# Substitutions in a nanobody against a Brachyspira Smr domain protein

The target was an Smr domain-containing protein from Brachyspira, and the sequence used may represent a single domain of it. The site was a mostly helical surface, rich in leucine and methionine, with more polar side chains at one end.

Target sequence: MNLFIDLHRKSAKEARRYFTSLLMMLCILKLLFGDNLSINIEIVFGRGLHSENKRPILKYVILRQAERYKYFGYKYKLNKKTANGSMIITF

Starting binder, a 116-residue nanobody (VHH): QLQLVESGGGLVQAGGSLRLSCTASGSIVSAGWFRQGPGKEREFVAYINLELGIRYYADSVKGRFTISRDNAKNTLYLQMNSLKSEDTAVYYCAAFIPSGGLYIVWGKGTRVTVSS

Structure prediction before any mutation:
């Protein structure tokens, strides 16, 4: 499964809800398929470094959720090709 | 307690089509279809996440089966086209509930028999 998901235009609340639903789906699919399913997902949330009066709230929200549910068994890392404006999730 | 009731099973000739329905007693976000053929273990058929708009299919049914939803009726569908004898099974609707961990609600099943 290869997915590209762009969250950068969502509110922090909407992005958190959407991303949490995604992590639950990955857990379900991995439970059902185990080693027969390979998962690779790019999640775009933006760098947050371009806004002088804004914190990178979306990035922090998404990273916190990714760490919170890491016990599901997926791995994640920031994507250097997007200057850390996205993450790659593998399962 | 969430309840799922499947319907639409029956006898169909190979190459034919059939649509299964699954009516839920409450809201679902994450659901799917499974099947159990004679002498086999229950296997995955199709998955839908309604919030993400993501659908996923087993390789054996990809291009032949379509999972969908009627938003107005809390009803999940499985459209089965180009049916084969290998598709003969009891088909189960399932809902995935993310409450303290993964919890699965199963329907009672509906029987599909594909004759040659």
């Amino acid at each position: 499964m290869n997915l590209f998901i762009d969250l950068h235009r969502k509110s922090a609340k909407e992005a958190r809800r959407y991303f949490t639903s995604l992590l639950m789906m990955l857990c379900i699919l991995k439970l059902l398929f185990g080693d027969n399913l390979s998962i690779n997902i790019e999640i775009v949330f933006g760098r947050g470094l371009h806004s002088e009066n804004k914190r990178p709230i979306l990035k922090y929200v998404i990273l916190r959720q990714a760490e919170r549910y890491k016990y599901f068994g997926y791995k994640y890392k920031l994507n250097k090709k997007t200057a850390n404006g996205s993450m790659i999730i593998t399962f | 307690q969430l309840q799922l009731v499947e319907s639409g099973g029956g006898l169909v000739q190979a190459g034919g089509s059939l649509r299964l329905s699954c009516t839920a007693s409450g809201s679902i976000v994450s659901a799917g279809w499974f099947r159990q053929g004679p002498g086999k273990e229950r296997e995955f058929v199709a998955y839908i996440n309604l919030e993400l708009g993501i659908r996923y299919y087993a390789d054996s049914v990809k291009g032949r089966f379509t999972i969908s939803r009627d938003n107005a009726k809390n009803t999940l569908y499985l459209q089965m086209n180009s049916l084969k004898s290998e598709d003969t099974a009891v088909y189960y609707c399932a809902a995935f509930i993310p409450s303290g961990g993964l919890y699965i609600v199963w329907g009672k099943g509906t029987r599909v028999t594909v004759s040659s």

All complexes were modelled, so the structures and binding outcomes are predictions rather than measurements. Numbering is sequential along each chain and follows no antibody scheme. Each variant was made from, and compared with, the best design at that point, called the incumbent.

## Leu52→Val

The binder's Leu52 lay against target residues Tyr18, Ser21, Leu22 and Met25. What valine did, basically, was reduce predicted binding. The variant could not be placed reliably on the target, perhaps because the shorter side chain fell short of this patch. Leucine stayed.

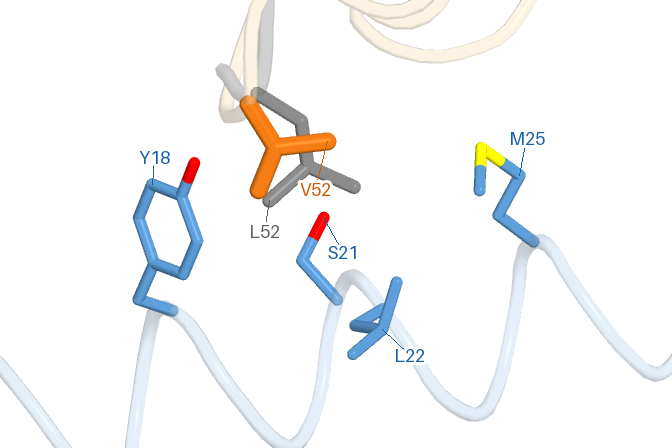
Leu52→Val laid onto the earlier pose, with the old side chain gray, the new one orange, and target Tyr18, Ser21, Leu22 and Met25 blue. These views use one predicted model apiece and draw its polar contacts as dashes; the discussion ignores those that don't recur across predictions.

## Ala31→Met

Ala31 of the binder had no consistent contact with the target. When methionine was put there, computed binding stayed flat. It found no steady partner either, suggesting that the position lay outside the interface. Binder Tyr47 lost contact with target Leu29 at no evident cost, and the substitution was not kept.

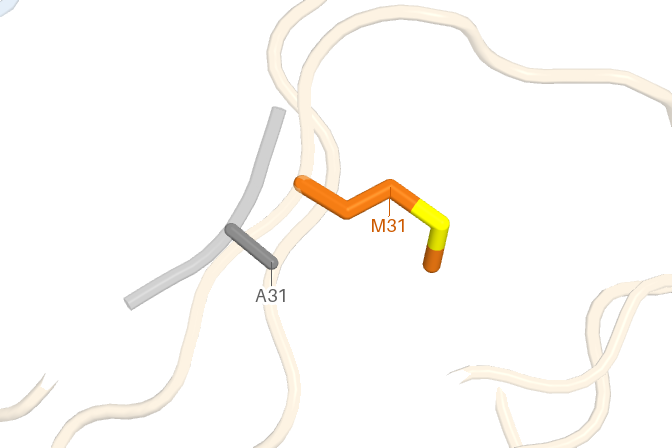
Ala31→Met, with no target residue near enough to draw.

## Leu102→Gly

Binder Leu102 rested against the target's Ile28 and Leu31. With glycine present, the binder's predicted hold loosened. No dependable complex emerged, probably because glycine has no side chain to cover those hydrophobic residues and also makes a loop more flexible. The incumbent stood.

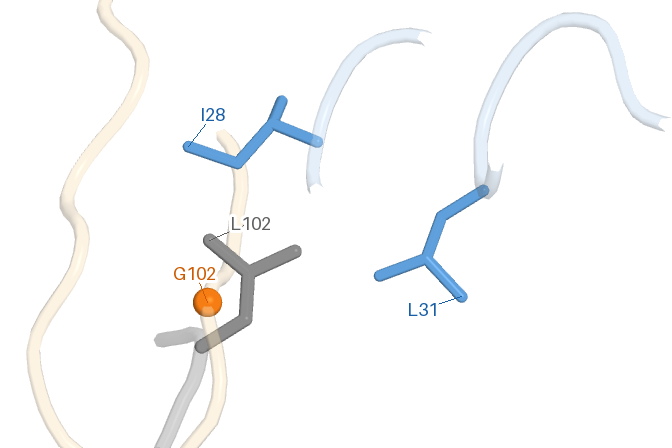
Leu102→Gly beside target Ile28 and Leu31.

## Phe96→Gln

The ring of binder Phe96 met target Ile28 and Leu32. On assessment, the glutamine variant was predicted to underperform the incumbent. Its position on the target was uncertain, but a polar amide would plausibly be a poor partner for these aliphatic side chains. Phenylalanine was retained.

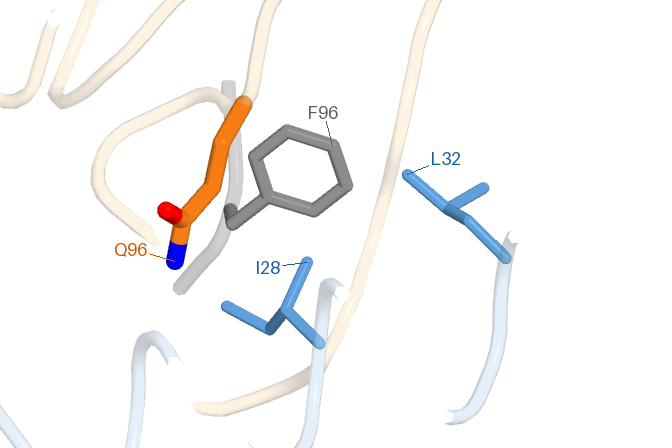
Phe96→Gln beside target Ile28 and Leu32.

## Ile104→Thr

The binder's Ile104 made no lasting contact with the target. When introduced, threonine had essentially no effect on modelled binding. It did not engage the target either, which likely explains why the added polarity was tolerated. The starting design remained the incumbent.

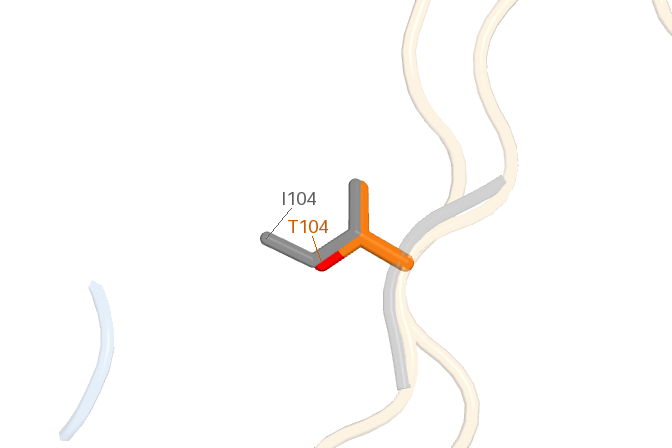
Ile104→Thr, with the old binder laid onto the new pose and no target residue near enough to draw.

## Tyr47→Trp

Binder Tyr47 touched target Met25 and Leu29. The basic effect of tryptophan was to reduce predicted binding. The model gave no trustworthy arrangement of the chains. The larger ring may not have fitted the available space, although it preserved aromatic character. Tyrosine stayed.

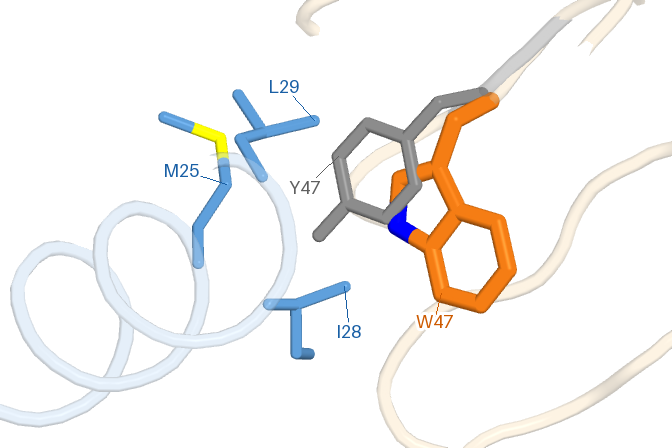
Tyr47→Trp laid onto the earlier pose, with target Met25, Ile28 and Leu29.

## Tyr56→Asp

Binder Tyr56 sat among the target's Met1, Leu29, Phe33 and Leu37. Once aspartate replaced it, computed binding went down. The variant had no well-defined placement. A short, charged side chain would be costly to bury in this nonpolar cluster and probably could not replace the ring's surface. The substitution was dropped.

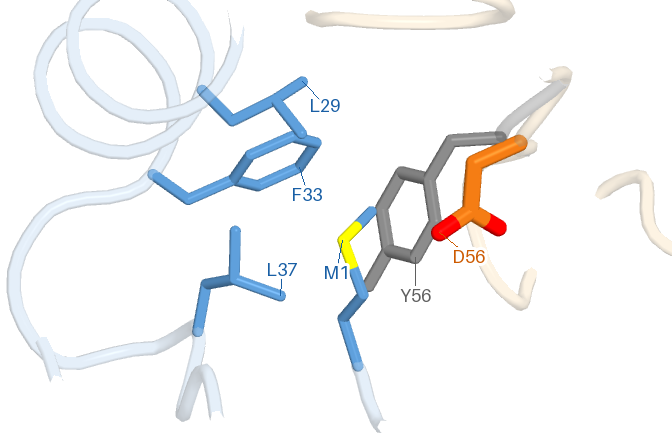
Tyr56→Asp laid onto the earlier pose, with target Met1, Leu29, Phe33 and Leu37.

## Glu51→Ile

Binder Glu51 lay along target Arg17 and formed a salt bridge with it. With isoleucine in its place, the predicted hold on the target tightened.

Ile51 still touched Arg17 and also reached target Tyr18 and Ser21. Binder Asn49 gained a hydrogen bond to the Ser21 backbone, while binder Tyr47 lost target Leu29. Exposed salt bridges often contribute little because water competes for both charges, so broader packing and the new hydrogen bond may have outweighed the loss. This variant became the incumbent.

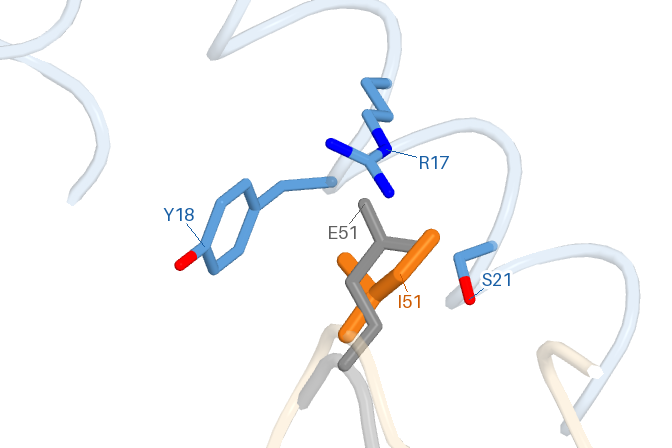
Glu51→Ile beside target Arg17, Tyr18 and Ser21.

## Tyr56→Gly

In the new incumbent, Tyr56 contacted target Met1, Leu29 and Phe33. The glycine variant, when assessed, fell far below the incumbent in predicted binding. It could not be positioned with confidence. Since glycine adds no charge, this suggested that losing the ring was itself costly, here and with aspartate. Tyr56 was kept.

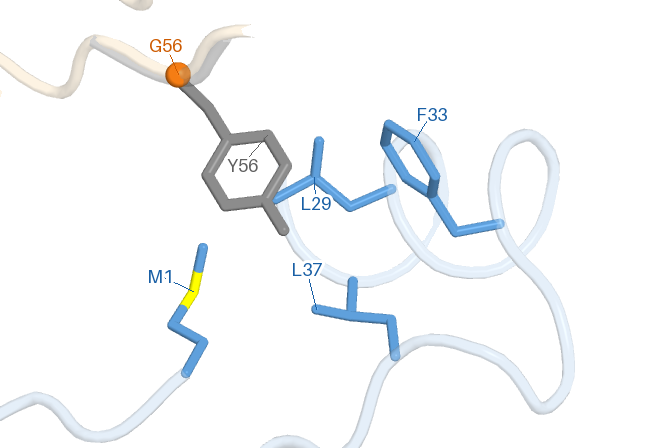
Tyr56→Gly laid onto the earlier pose, with target Met1, Leu29, Phe33 and Leu37.

## Pro98→Phe

Binder Pro98 touched only Met24 of the target. Introduced here, phenylalanine greatly improved predicted binding.

The ring kept Met24 and extended to target Cys27, Ile28 and Phe72, probably covering hydrophobic surface that proline could not reach. Elsewhere, binder Tyr47 regained target Leu29, binder Leu52 lost target Met25, and binder Asn49 gave up a hydrogen bond to target Ser21 while keeping the one to its backbone. Phe98 was carried forward with Ile51.

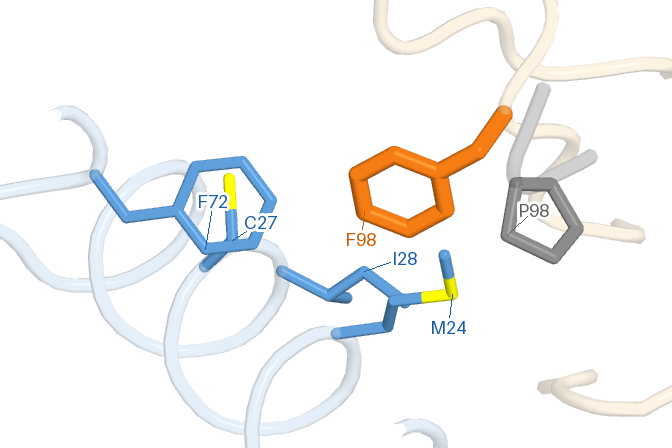
Pro98→Phe beside target Met24, Cys27, Ile28 and Phe72.

## Leu52→Ser

Binder Leu52 now leaned on target Tyr18 and Leu22. What serine did was sharply reduce computed binding. No reliable binding geometry was found. As with valine, the likely problem was lost reach, here compounded by a hydroxyl facing a largely nonpolar patch. The incumbent was unchanged.

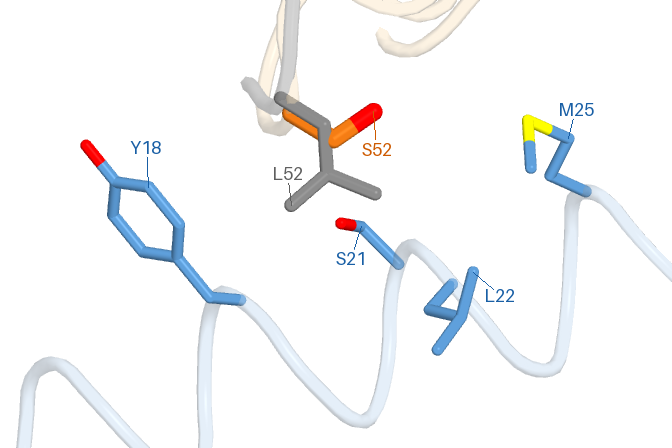
Leu52→Ser laid onto the earlier pose, with target Tyr18, Ser21, Leu22 and Met25.

## Ile51→Tyr

Binder Ile51 contacted target Arg17, Tyr18 and Ser21. When tyrosine was substituted, predicted binding went down.

Tyrosine touched the same residues. Binder Leu52 picked up target Ser21 and Met25, and binder Phe96 picked up target Leu32, but binder Asn49 lost its hydrogen bond to the Ser21 backbone. That bond was also absent with glutamate, so the compact isoleucine may have suited the neighboring polar geometry best. Ile51 stayed.

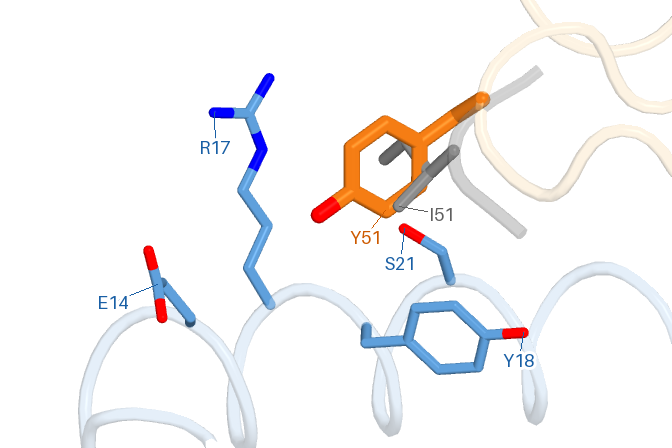
Ile51→Tyr beside target Glu14, Arg17, Tyr18 and Ser21.

## Ser30→His

The binder's Ser30 only grazed target Ile28. With histidine present, the modelled hold on the target tightened.

His30 lay against target Ser21, Met24 and Ile28, and binder Asn49 recovered its lost hydrogen bond to Ser21. Binder Tyr47 and Phe98 parted from target Leu29 and Phe72, respectively. The imidazole ring plausibly filled a gap where polar and nonpolar surface met. His30 joined Ile51 and Phe98 in the incumbent.

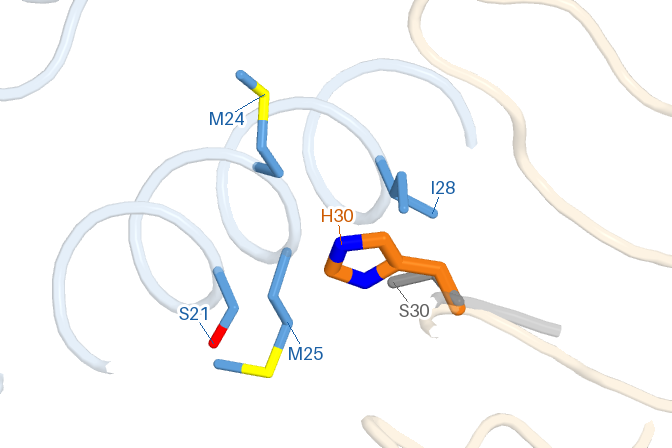
Ser30→His beside target Ser21, Met24, Met25 and Ile28.

## Val29→Asn

Binder Val29 had marginal contact with target Ser21. On assessment, the asparagine variant was predicted to perform much like the incumbent. Asn29 had no persistent target contact, suggesting that valine had contributed little there. The substitution was not adopted.

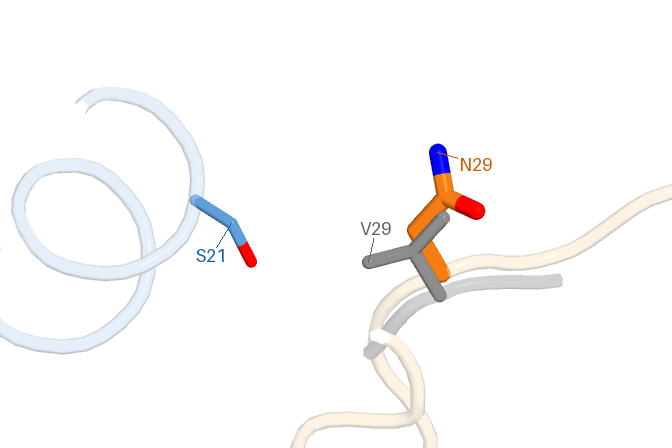
Val29→Asn beside target Ser21.

## His30→Tyr

Binder His30 spanned target Ser21, Met24 and Ile28. When introduced, tyrosine severely impaired predicted binding.

Tyr30 kept the same partners, and binder Leu102 even gained target Cys27, so the contacts did not explain the decline. The larger ring may have fitted with strain, or placed its hydroxyl without a partner. Histidine was retained.

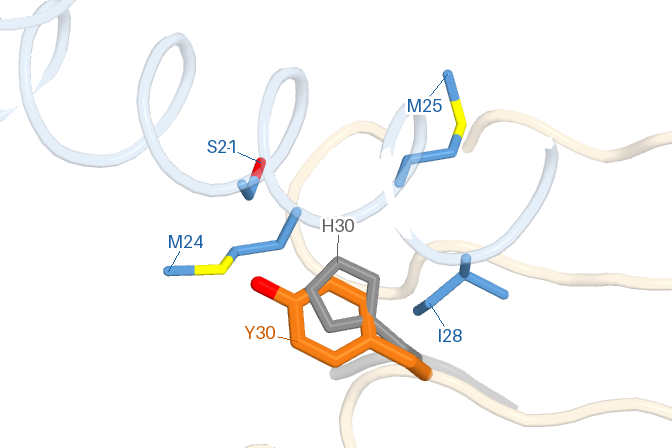
His30→Tyr beside target Ser21, Met24, Met25 and Ile28.

## His30→Met

Binder His30, still against target Ser21, Met24 and Ile28, was changed to methionine. What this did, basically, was reduce computed binding by a wide margin.

Met30 kept Met24 and Ile28 but not Ser21. The binder also lost the hydrogen bond from Asn49 to the Ser21 backbone, the Ile51 contact with target Tyr18 and the Tyr56 contact with target Leu37. Its Leu52 gained target Ser21 and Met25, and its Phe98 regained target Phe72. A flexible, nonpolar chain may have seated the binder differently than a small polar ring did. The incumbent stood.

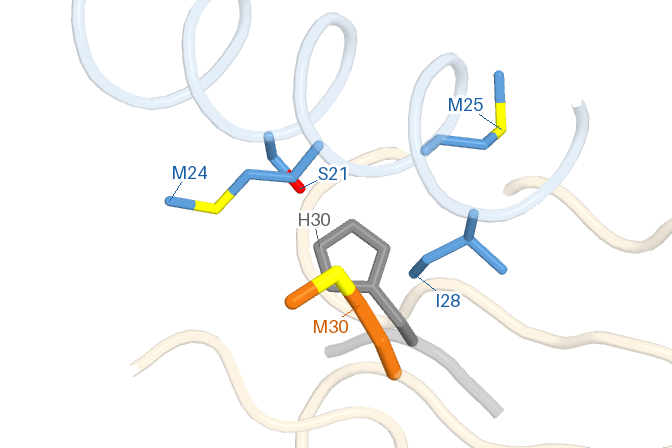
His30→Met beside target Ser21, Met24, Met25 and Ile28.

## Ser30→His, Glu51→Ile and Pro98→Phe together

The best design overall carried these three substitutions. It was predicted to bind far better than the starting nanobody, and its interface was modelled with confidence.

Final sequence: QLQLVESGGGLVQAGGSLRLSCTASGSIVHAGWFRQGPGKEREFVAYINLILGIRYYADSVKGRFTISRDNAKNTLYLQMNSLKSEDTAVYYCAAFIFSGGLYIVWGKGTRVTVSS

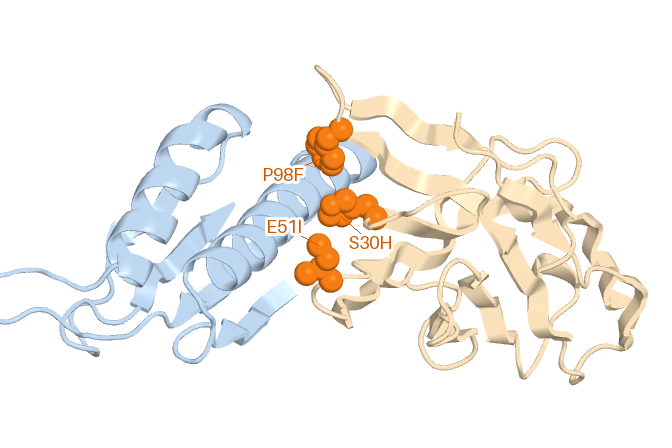
The whole final complex, with the target pale blue, the binder pale orange and the side chains that differ from the start as orange spheres.

## What this target wants from a binder

The predictions favored sizeable hydrophobic side chains over the target's nonpolar helical face. The largest gain came from phenylalanine at binder position 98, against target Met24, Cys27 and Ile28. Binder Phe96 and Leu102 also converged on Ile28, Leu52 covered target Tyr18 and Leu22, and Tyr56 occupied the cluster of target Met1, Leu29, Phe33 and Leu37. Binder Tyr47, against target Met25 and Ile28, was preferred to tryptophan. The binder's Phe34, Phe44 and Ile54 added hydrophobic contacts but were never varied.

Around target Ser21, the predictions favored a more particular fit: histidine at binder position 30 over serine, tyrosine or methionine, and isoleucine at 51 over glutamate or tyrosine. Binder Asn49 supplied hydrogen bonds there, though it was not tested directly.

The changes to avoid, by these predictions, were shrinking or adding polarity at binder positions 52, 56, 96 and 102, and placing larger rings at 30, 47 and 51. Extra contacts alone did not ensure better predicted binding, and the substitutions tried at the peripheral positions 29, 31 and 104 made little difference.